Engineer: The target is NEK from Hexamita inflata, and the site is a mostly helical, largely hydrophobic surface.

Target sequence: MESPNSDLSPLIDAAQKSDYLSILTNLQYARRTNSNGQSALMLCAVKSCVEGAVVLANNEAKMTDISGNTALMYAVKSNCMPIVKLLLPFEQNMVNNNGETALQVATRYSSNHQIISLLEQVEIARPPFQQLLEEVV

Starting 88-residue minibinder: DFLEELEEVEENMDGKDFFDGFIDVLEEISDEYRDEDGDEGLEDFLESIKDFLEANSDDEEIHEELLRFVKDAIKFFEKKREEEEEDQ

In silico complex, binder last:
């Protein structure tokens, strides 16, 4: 049994090749995903293709792959600070299927200290629900 | 032409003047290509570049990278347009 060839998006193909000019000319295919649920933005984060991520973020932010990973989590693994900064306003505090935020992914993969420090500023700015429970008793 | 205007922005401007000049050239590019083909994602590209420049005002290395990206995009779109005219 073969799946249909549904992940033959020209946009996703361009992102896999870091071909940001082809990304630019195929934005009408935004929000399509491959069989792993990966968007073109996620693939740009894997490849550290800053140009592709810049043009894709407004259309594809907040999408998740089949494991719940966001493009921000991919950028953290790739240690690509410009893509991390780009995606934080959109994807901070999202969790994958393991319950991990981007900060927790960065810590596990020993990402650059600058990335971890940036994530601590953004994700700590929101009070966690656990602190509210301690106040109540 | 637009490539020379972008080079003048890069050579003669910095900081906030760079942003204004870069954005002005990008808008002129959008207007120039609007009559021929507005659906190749050029308008989304220009808007995304503007938003990113504002969000990353402290990273001059990326600004120069994006300017080179815009130059390459102009050449790519012009070449694609020429090929479509030959197919007529």
């Amino acid at each position: 049994m073969e799946s249909p060839n549904s992940d033959l998006s020209p946009l996703i193909d361009a992102a896999q090749k870091s071909d940001y000019l082809s990304i630019l000319t195929n934005l009408q295919y935004a929000r399509r995903t491959n069989s792993n649920g990966q968007s073109a933005l996620m693939l740009c984060a894997v490849k550290s293709c800053v140009e592709g991520a810049v043009v894709l973020a407004n259309n594809e932010a907040k999408m998740t792959d089949i494991s719940g990973n966001t493009a921000l989590m991919y950028a953290v693994k790739s240690n690509c600070m410009p893509i991390v900064k780009l995606l934080l306003p959109f994807e901070q505090n999202m969790v994958n299927n393991n319950g991990e935020t981007a900060l927790q992914v960065a810590t596990r993969y020993s990402s650059n200290h600058q990335i971890i420090s940036l994530l601590e500023q953004v994700e700590i700015a929101r009070p966690p629900f656990q602190q509210l429970l301690e106040e109540v008793v | 032409d637009f490539l020379e205007e972008l080079e003048e922005v890069e050579e003669n401007m910095d900081g906030k003047d760079f942003f204004d000049g870069f954005i002005d050239v990008l808008e002129e590019i959008s207007d120039e290509y609007r009559d021929e083909d507005g659906d190749e994602g050029l308008e989304d590209f220009l808007e995304s570049i503007k938003d990113f420049l504002e969000a990353n005002s402290d990273d001059e290395e990326i600004h120069e990278e994006l300017l080179r990206f815009v130059k390459d995009a102009i050449k790519f779109f012009e070449k694609k347009r020429e090929e479509e005219e030959e197919d007529q």

Analyst: Binder helices 3 and 4 face that surface. All structures and outcomes here are computed rather than measured, so real binding may differ.

Engineer: Binder Glu65 lies against target Glu51, and binder Ala73 grazes target Leu21 and Leu24. Any binding benefit from p.Glu65Asp/p.Ala73Val?

Analyst: No predicted benefit, no harm, so the parent sequence, our best so far, stays. Val73 meets target Leu24, while Asp65 makes no lasting contact.

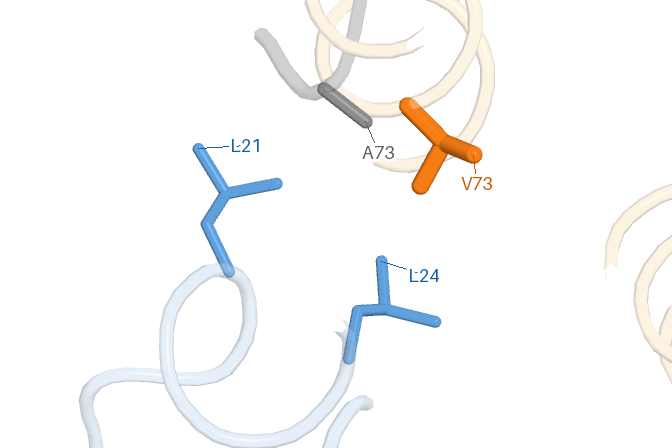
The p.Ala73Val substitution (old side chain gray, new orange) beside target Leu21 and Leu24 (blue). Each close-up shows one of several predicted models, with close polar atoms joined by dashes; the discussion ignores those that don't recur across predictions.

Engineer: Should p.Glu65Arg, replacing that acid beside target Glu51, bind worse than the parent sequence?

Analyst: No, it is predicted to bind far better and is carried forward. Arg65 forms a salt bridge with target Glu51 and hydrogen-bonds to the backbone of target Ser48. Turning repulsion into attraction likely explains the gain.

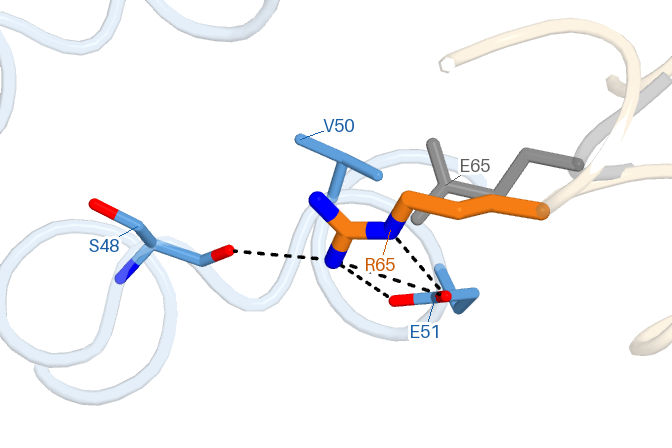
The p.Glu65Arg substitution with target Ser48, Val50 and Glu51.

Engineer: Binder Asn56 brushes target Pro82 and Lys85; binder Phe76 contacts target Thr25. Judge p.Asn56Tyr/p.Phe76Thr: does binding drop?

Analyst: Yes, predicted binding drops. Tyr56 settles against both target neighbours, but Thr76 hardly reaches the target. Lost hydrophobic bulk may outweigh the added contact.

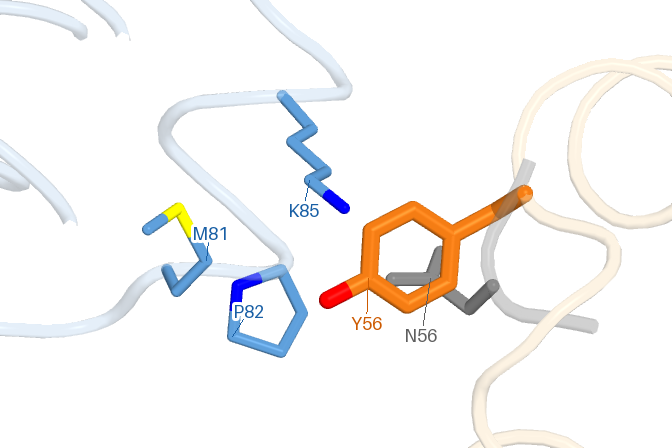
The p.Asn56Tyr substitution with target Met81, Pro82 and Lys85.

Engineer: Binder Phe52 covers target Val50, Val54, Pro82 and Leu86; binder Phe69 covers target Tyr20, Leu24, Glu51 and Val55. Would p.Phe52Ile/p.Phe69Val bind weaker or stronger?

Analyst: Far weaker, the prediction says. The pose shifts, with Ile52 keeping only target Val54 and Leu86, and Val69 only target Tyr20 and Glu51. The smaller side chains probably underfill these patches.

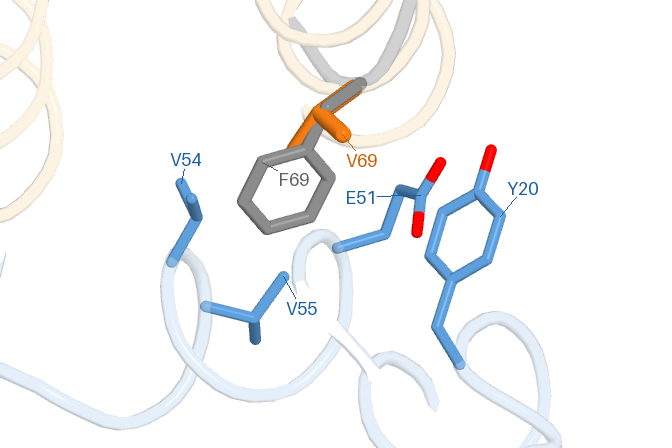
The p.Phe69Val substitution, old binder overlaid on the new pose, with target Tyr20, Glu51, Val54 and Val55.

Engineer: Binder Phe52 has that same patch, and Ala55 skims target Lys85. Any benefit from p.Phe52Met/p.Ala55Leu?

Analyst: Neither benefit nor harm is predicted, so the parent sequence stays. Met52 retains target Val54, Pro82 and Leu86, while Leu55 rests against target Lys85 and hydrogen-bonds to it through its backbone. Flexible methionine may replace much of the ring, or leucine may offset a loss.

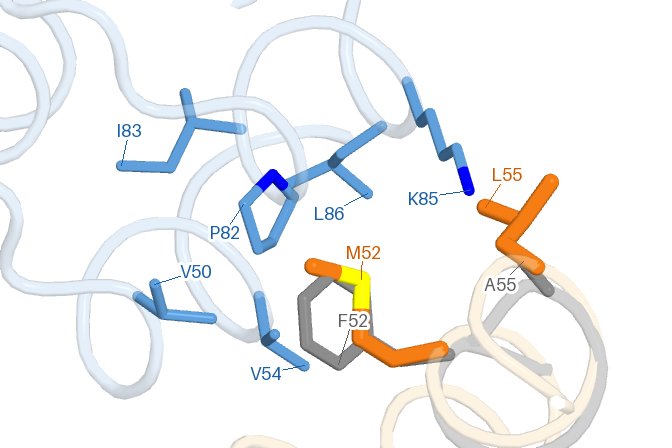
The p.Phe52Met/p.Ala55Leu variant with target Val54, Pro82, Lys85 and Leu86.

Engineer: Should p.Phe52Asn/p.Arg65His, changing that ring and the partner of target Glu51, bind worse?

Analyst: Yes, far worse in the prediction. Asn52 keeps only target Val54; His65 touches target Val50, without the salt bridge or hydrogen bond. Lost hydrophobic cover and lost charge pairing could both contribute.

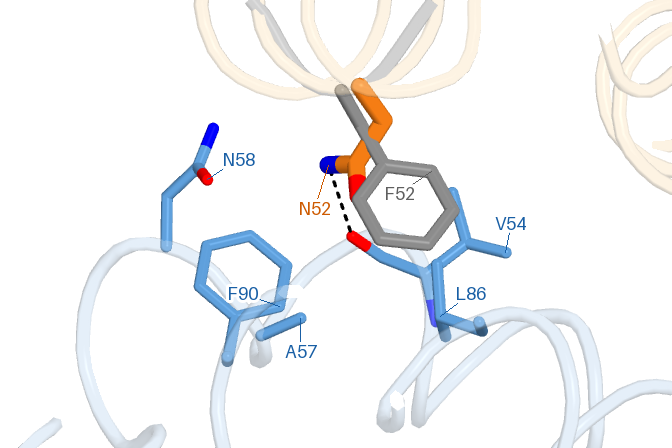
The p.Phe52Asn substitution, old binder overlaid on the new pose, with target Val54, Asn58 and Leu86.

Engineer: Binder Ile49 grazes target Val54, and binder Phe76 contacts target Thr25. Does binding drop with p.Ile49Phe/p.Phe76Tyr?

Analyst: Yes, modelled binding drops. Phe49 presses against target Val54 and Tyr76 retains target Thr25, so the contacts don't explain it.

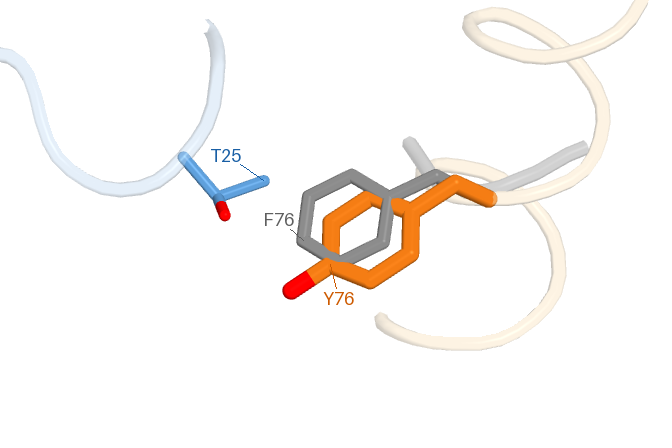
The p.Phe76Tyr substitution with target Thr25.

Engineer: Binder Gly41 has no stable contact, and the binder's own Ser48 skims target Val54 and Asn58. Would p.Gly41Glu/p.Ser48Asn bind weaker or stronger?

Analyst: Stronger, by prediction, and it becomes the parent sequence. Neither position changes its contacts. Elsewhere, binder Ala55, Asn56 and Phe76 engage target Lys85, Pro82 and Leu24 respectively, while other contacts disappear. The cause is unclear.

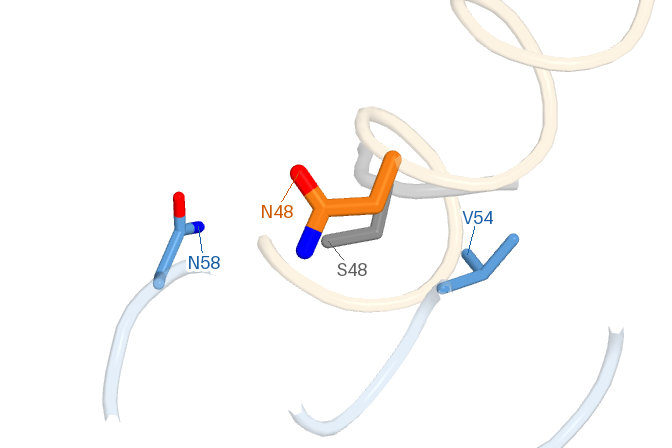
The p.Ser48Asn substitution with target Val54 and Asn58.

Engineer: Binder Phe69 now covers target Tyr20, Leu21, Glu51 and Val55; binder Phe76 meets target Leu24 and Thr25. Any benefit from p.Phe69Val/p.Phe76Val?

Analyst: None. It's a large predicted liability. Val76 keeps its neighbours, but Val69 loses target Leu21 and Val55, and binder Arg65 loses its hydrogen bond. Shorter reach at position 69 is a plausible cause.

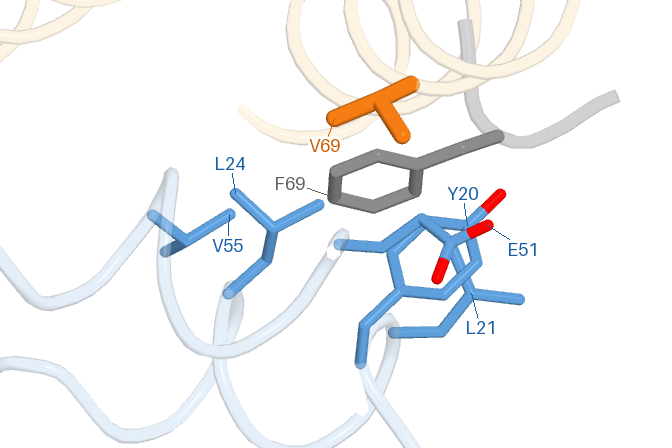
The p.Phe69Val substitution with target Tyr20, Leu21, Glu51 and Val55.

Engineer: Binder Phe52 still spans its hydrophobic patch, and Arg65 holds target Ser48 and Glu51. Should p.Phe52Leu/p.Arg65Glu bind worse?

Analyst: Yes, it is expected to bind far worse. Leu52 keeps only target Pro82 and Leu86, and Glu65 returns negative charge beside target Glu51. Repulsion probably compounds the thinner packing.

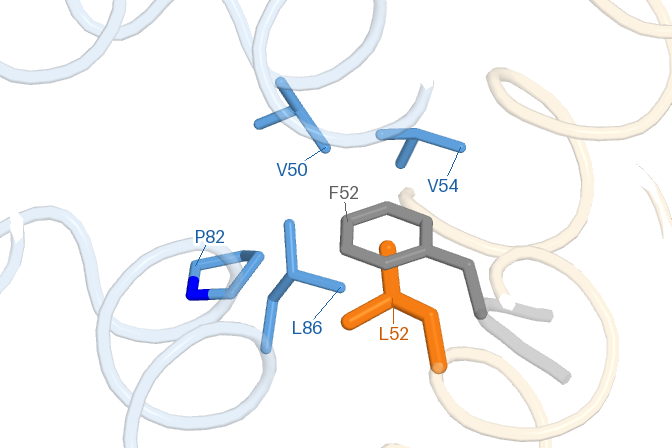
The p.Phe52Leu substitution with target Val50, Val54, Pro82 and Leu86.

Engineer: Binder Asn48 brushes target Val54 and Asn58; binder Asp72 touches target Leu21. Judge p.Asn48Val/p.Asp72Glu: does binding drop?

Analyst: No, predicted binding holds steady, and the parent sequence stays. Both replacements keep the same contacts, suggesting some tolerance at these positions.

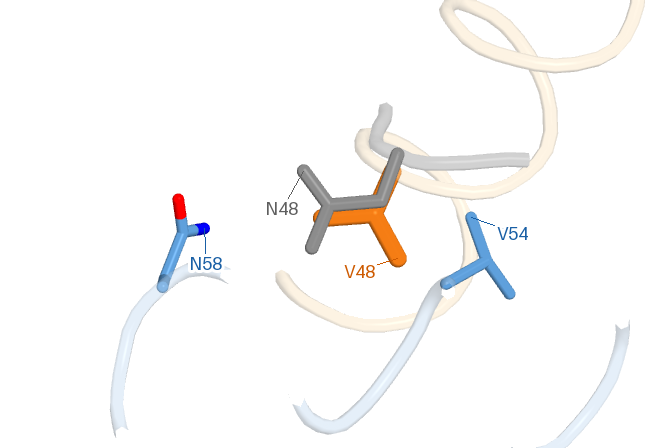
The p.Asn48Val substitution with target Val54 and Asn58.

Engineer: Binder Asp59, in a loop, grazes target Pro82, part of the patch under binder Phe52. Would p.Phe52Val/p.Asp59Arg bind weaker or stronger?

Analyst: Far weaker, as modelled. Val52 loses target Val50 and Pro82, while Arg59 only skims target Met81 and Pro82. The missing ring is the likelier cause.

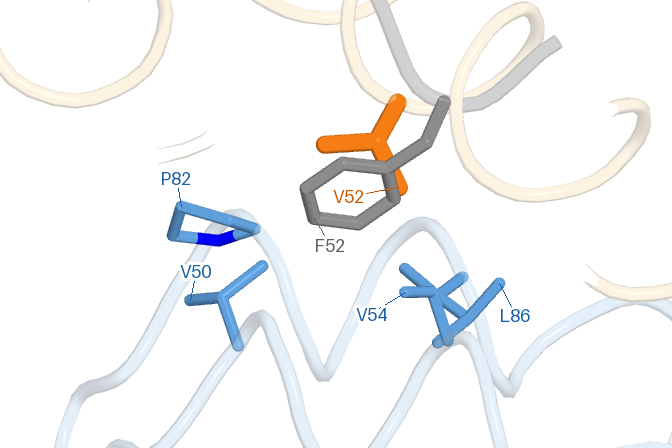
The p.Phe52Val substitution with target Val50, Val54, Pro82 and Leu86.

Engineer: Any benefit from p.Phe69Leu alone, replacing the ring against target Tyr20, Leu21, Glu51 and Val55?

Analyst: None; predicted binding falls sharply. Leu69 loses target Leu21, and binder Arg65 loses its hydrogen bond to target Ser48. Hydrophobicity alone seems insufficient: the ring's size and shape may also steady nearby contacts.

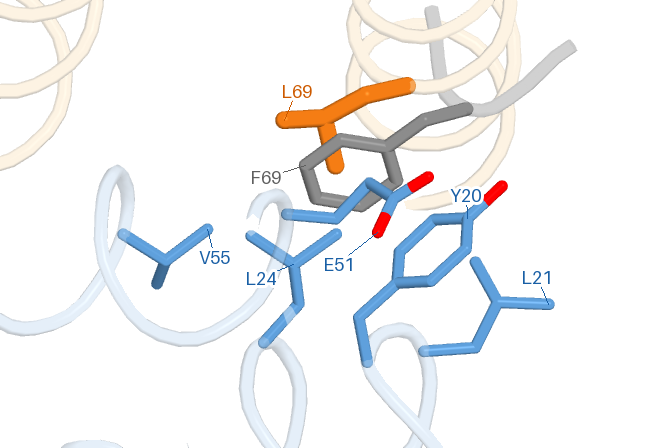
The p.Phe69Leu substitution with target Tyr20, Leu21, Glu51 and Val55.

Engineer: Binder Phe45 rests on target Val55, and binder Asn56 on target Pro82. Should p.Phe45Tyr/p.Asn56Met bind worse?

Analyst: Yes, far worse by prediction. Both contacts persist and Met56 adds target Lys85, though binder Phe76 loses target Leu24. That hardly explains so large a fall; burying tyrosine's hydroxyl is one possible cost.

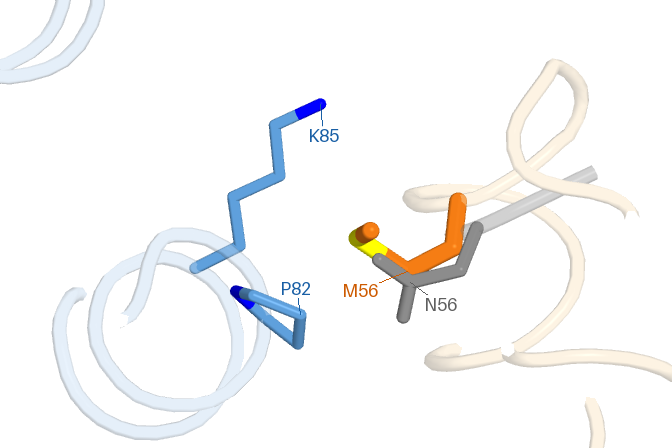
The p.Asn56Met substitution with target Pro82 and Lys85.

Engineer: The backbone of binder Ala55 hydrogen-bonds to target Lys85; binder Phe76 meets target Leu24 and Thr25. Does binding drop with p.Ala55Leu/p.Phe76Leu?

Analyst: No, predicted binding climbs, and this becomes the parent sequence. Leu55 trades the hydrogen bond for packing against target Lys85, Leu76 moves to target Leu21, and binder Phe45 regains target Leu24. Nonpolar fit may improve, but neither substitution can take sole credit.

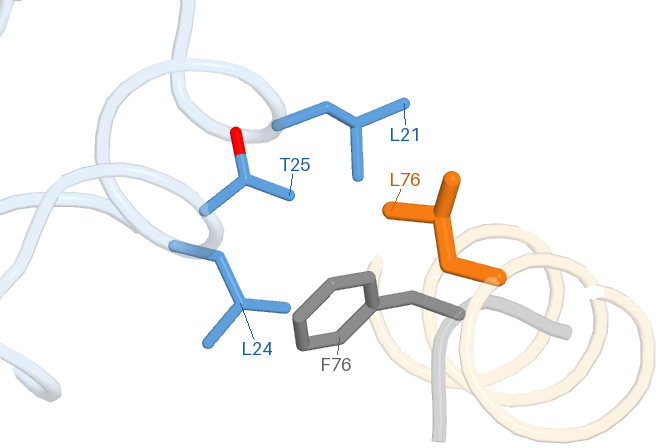
The p.Phe76Leu substitution with target Leu21, Leu24 and Thr25.

Engineer: With binder Phe52 on its usual patch and Leu76 against target Leu21, would p.Phe52Val/p.Leu76Phe bind weaker or stronger?

Analyst: Weaker is the prediction. Phe76 touches target Leu21 and Thr25, but Val52 keeps only target Leu86, again suggesting valine is too small.

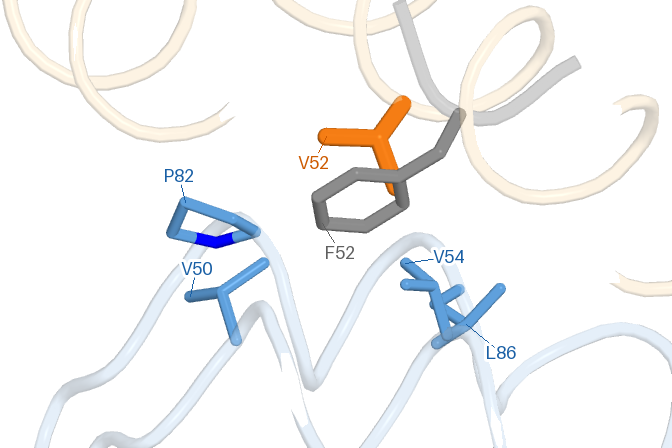
The p.Phe52Val substitution with target Val50, Val54, Pro82 and Leu86.

Engineer: Which design is best overall?

Analyst: The one carrying p.Gly41Glu/p.Ser48Asn/p.Ala55Leu/p.Glu65Arg/p.Phe76Leu. It is predicted to bind far better than the start, with a confidently modelled interface.

Final sequence: DFLEELEEVEENMDGKDFFDGFIDVLEEISDEYRDEDGDEELEDFLENIKDFLELNSDDEEIHERLLRFVKDAIKLFEKKREEEEEDQ

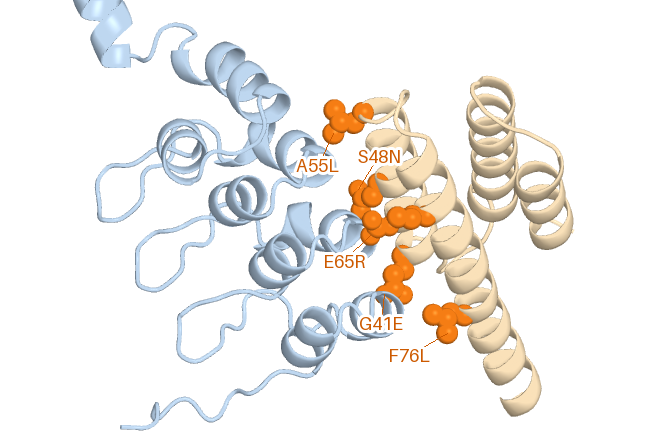
The final complex, target pale blue and binder pale orange, with side chains that differ from the start as orange spheres.

Engineer: What does this target want from a binder?

Analyst: The predictions favor arginine at binder position 65, pairing with target Glu51 and reaching the backbone of target Ser48. They also favor two broad hydrophobic anchors: Phe52 over target Val50, Val54, Pro82 and Leu86, and Phe69 over target Tyr20, Leu21, Leu24, Glu51 and Val55. Binder Phe45, against target Leu24 and Val55, appears worth keeping. Binder Leu55 and Leu76 help as a pair, as do Glu41 and Asn48.

They disfavor an acid at binder position 65 and smaller side chains at 69. At 52, every replacement comes with a second substitution, but only the methionine variant holds level, so short or polar side chains there look best avoided.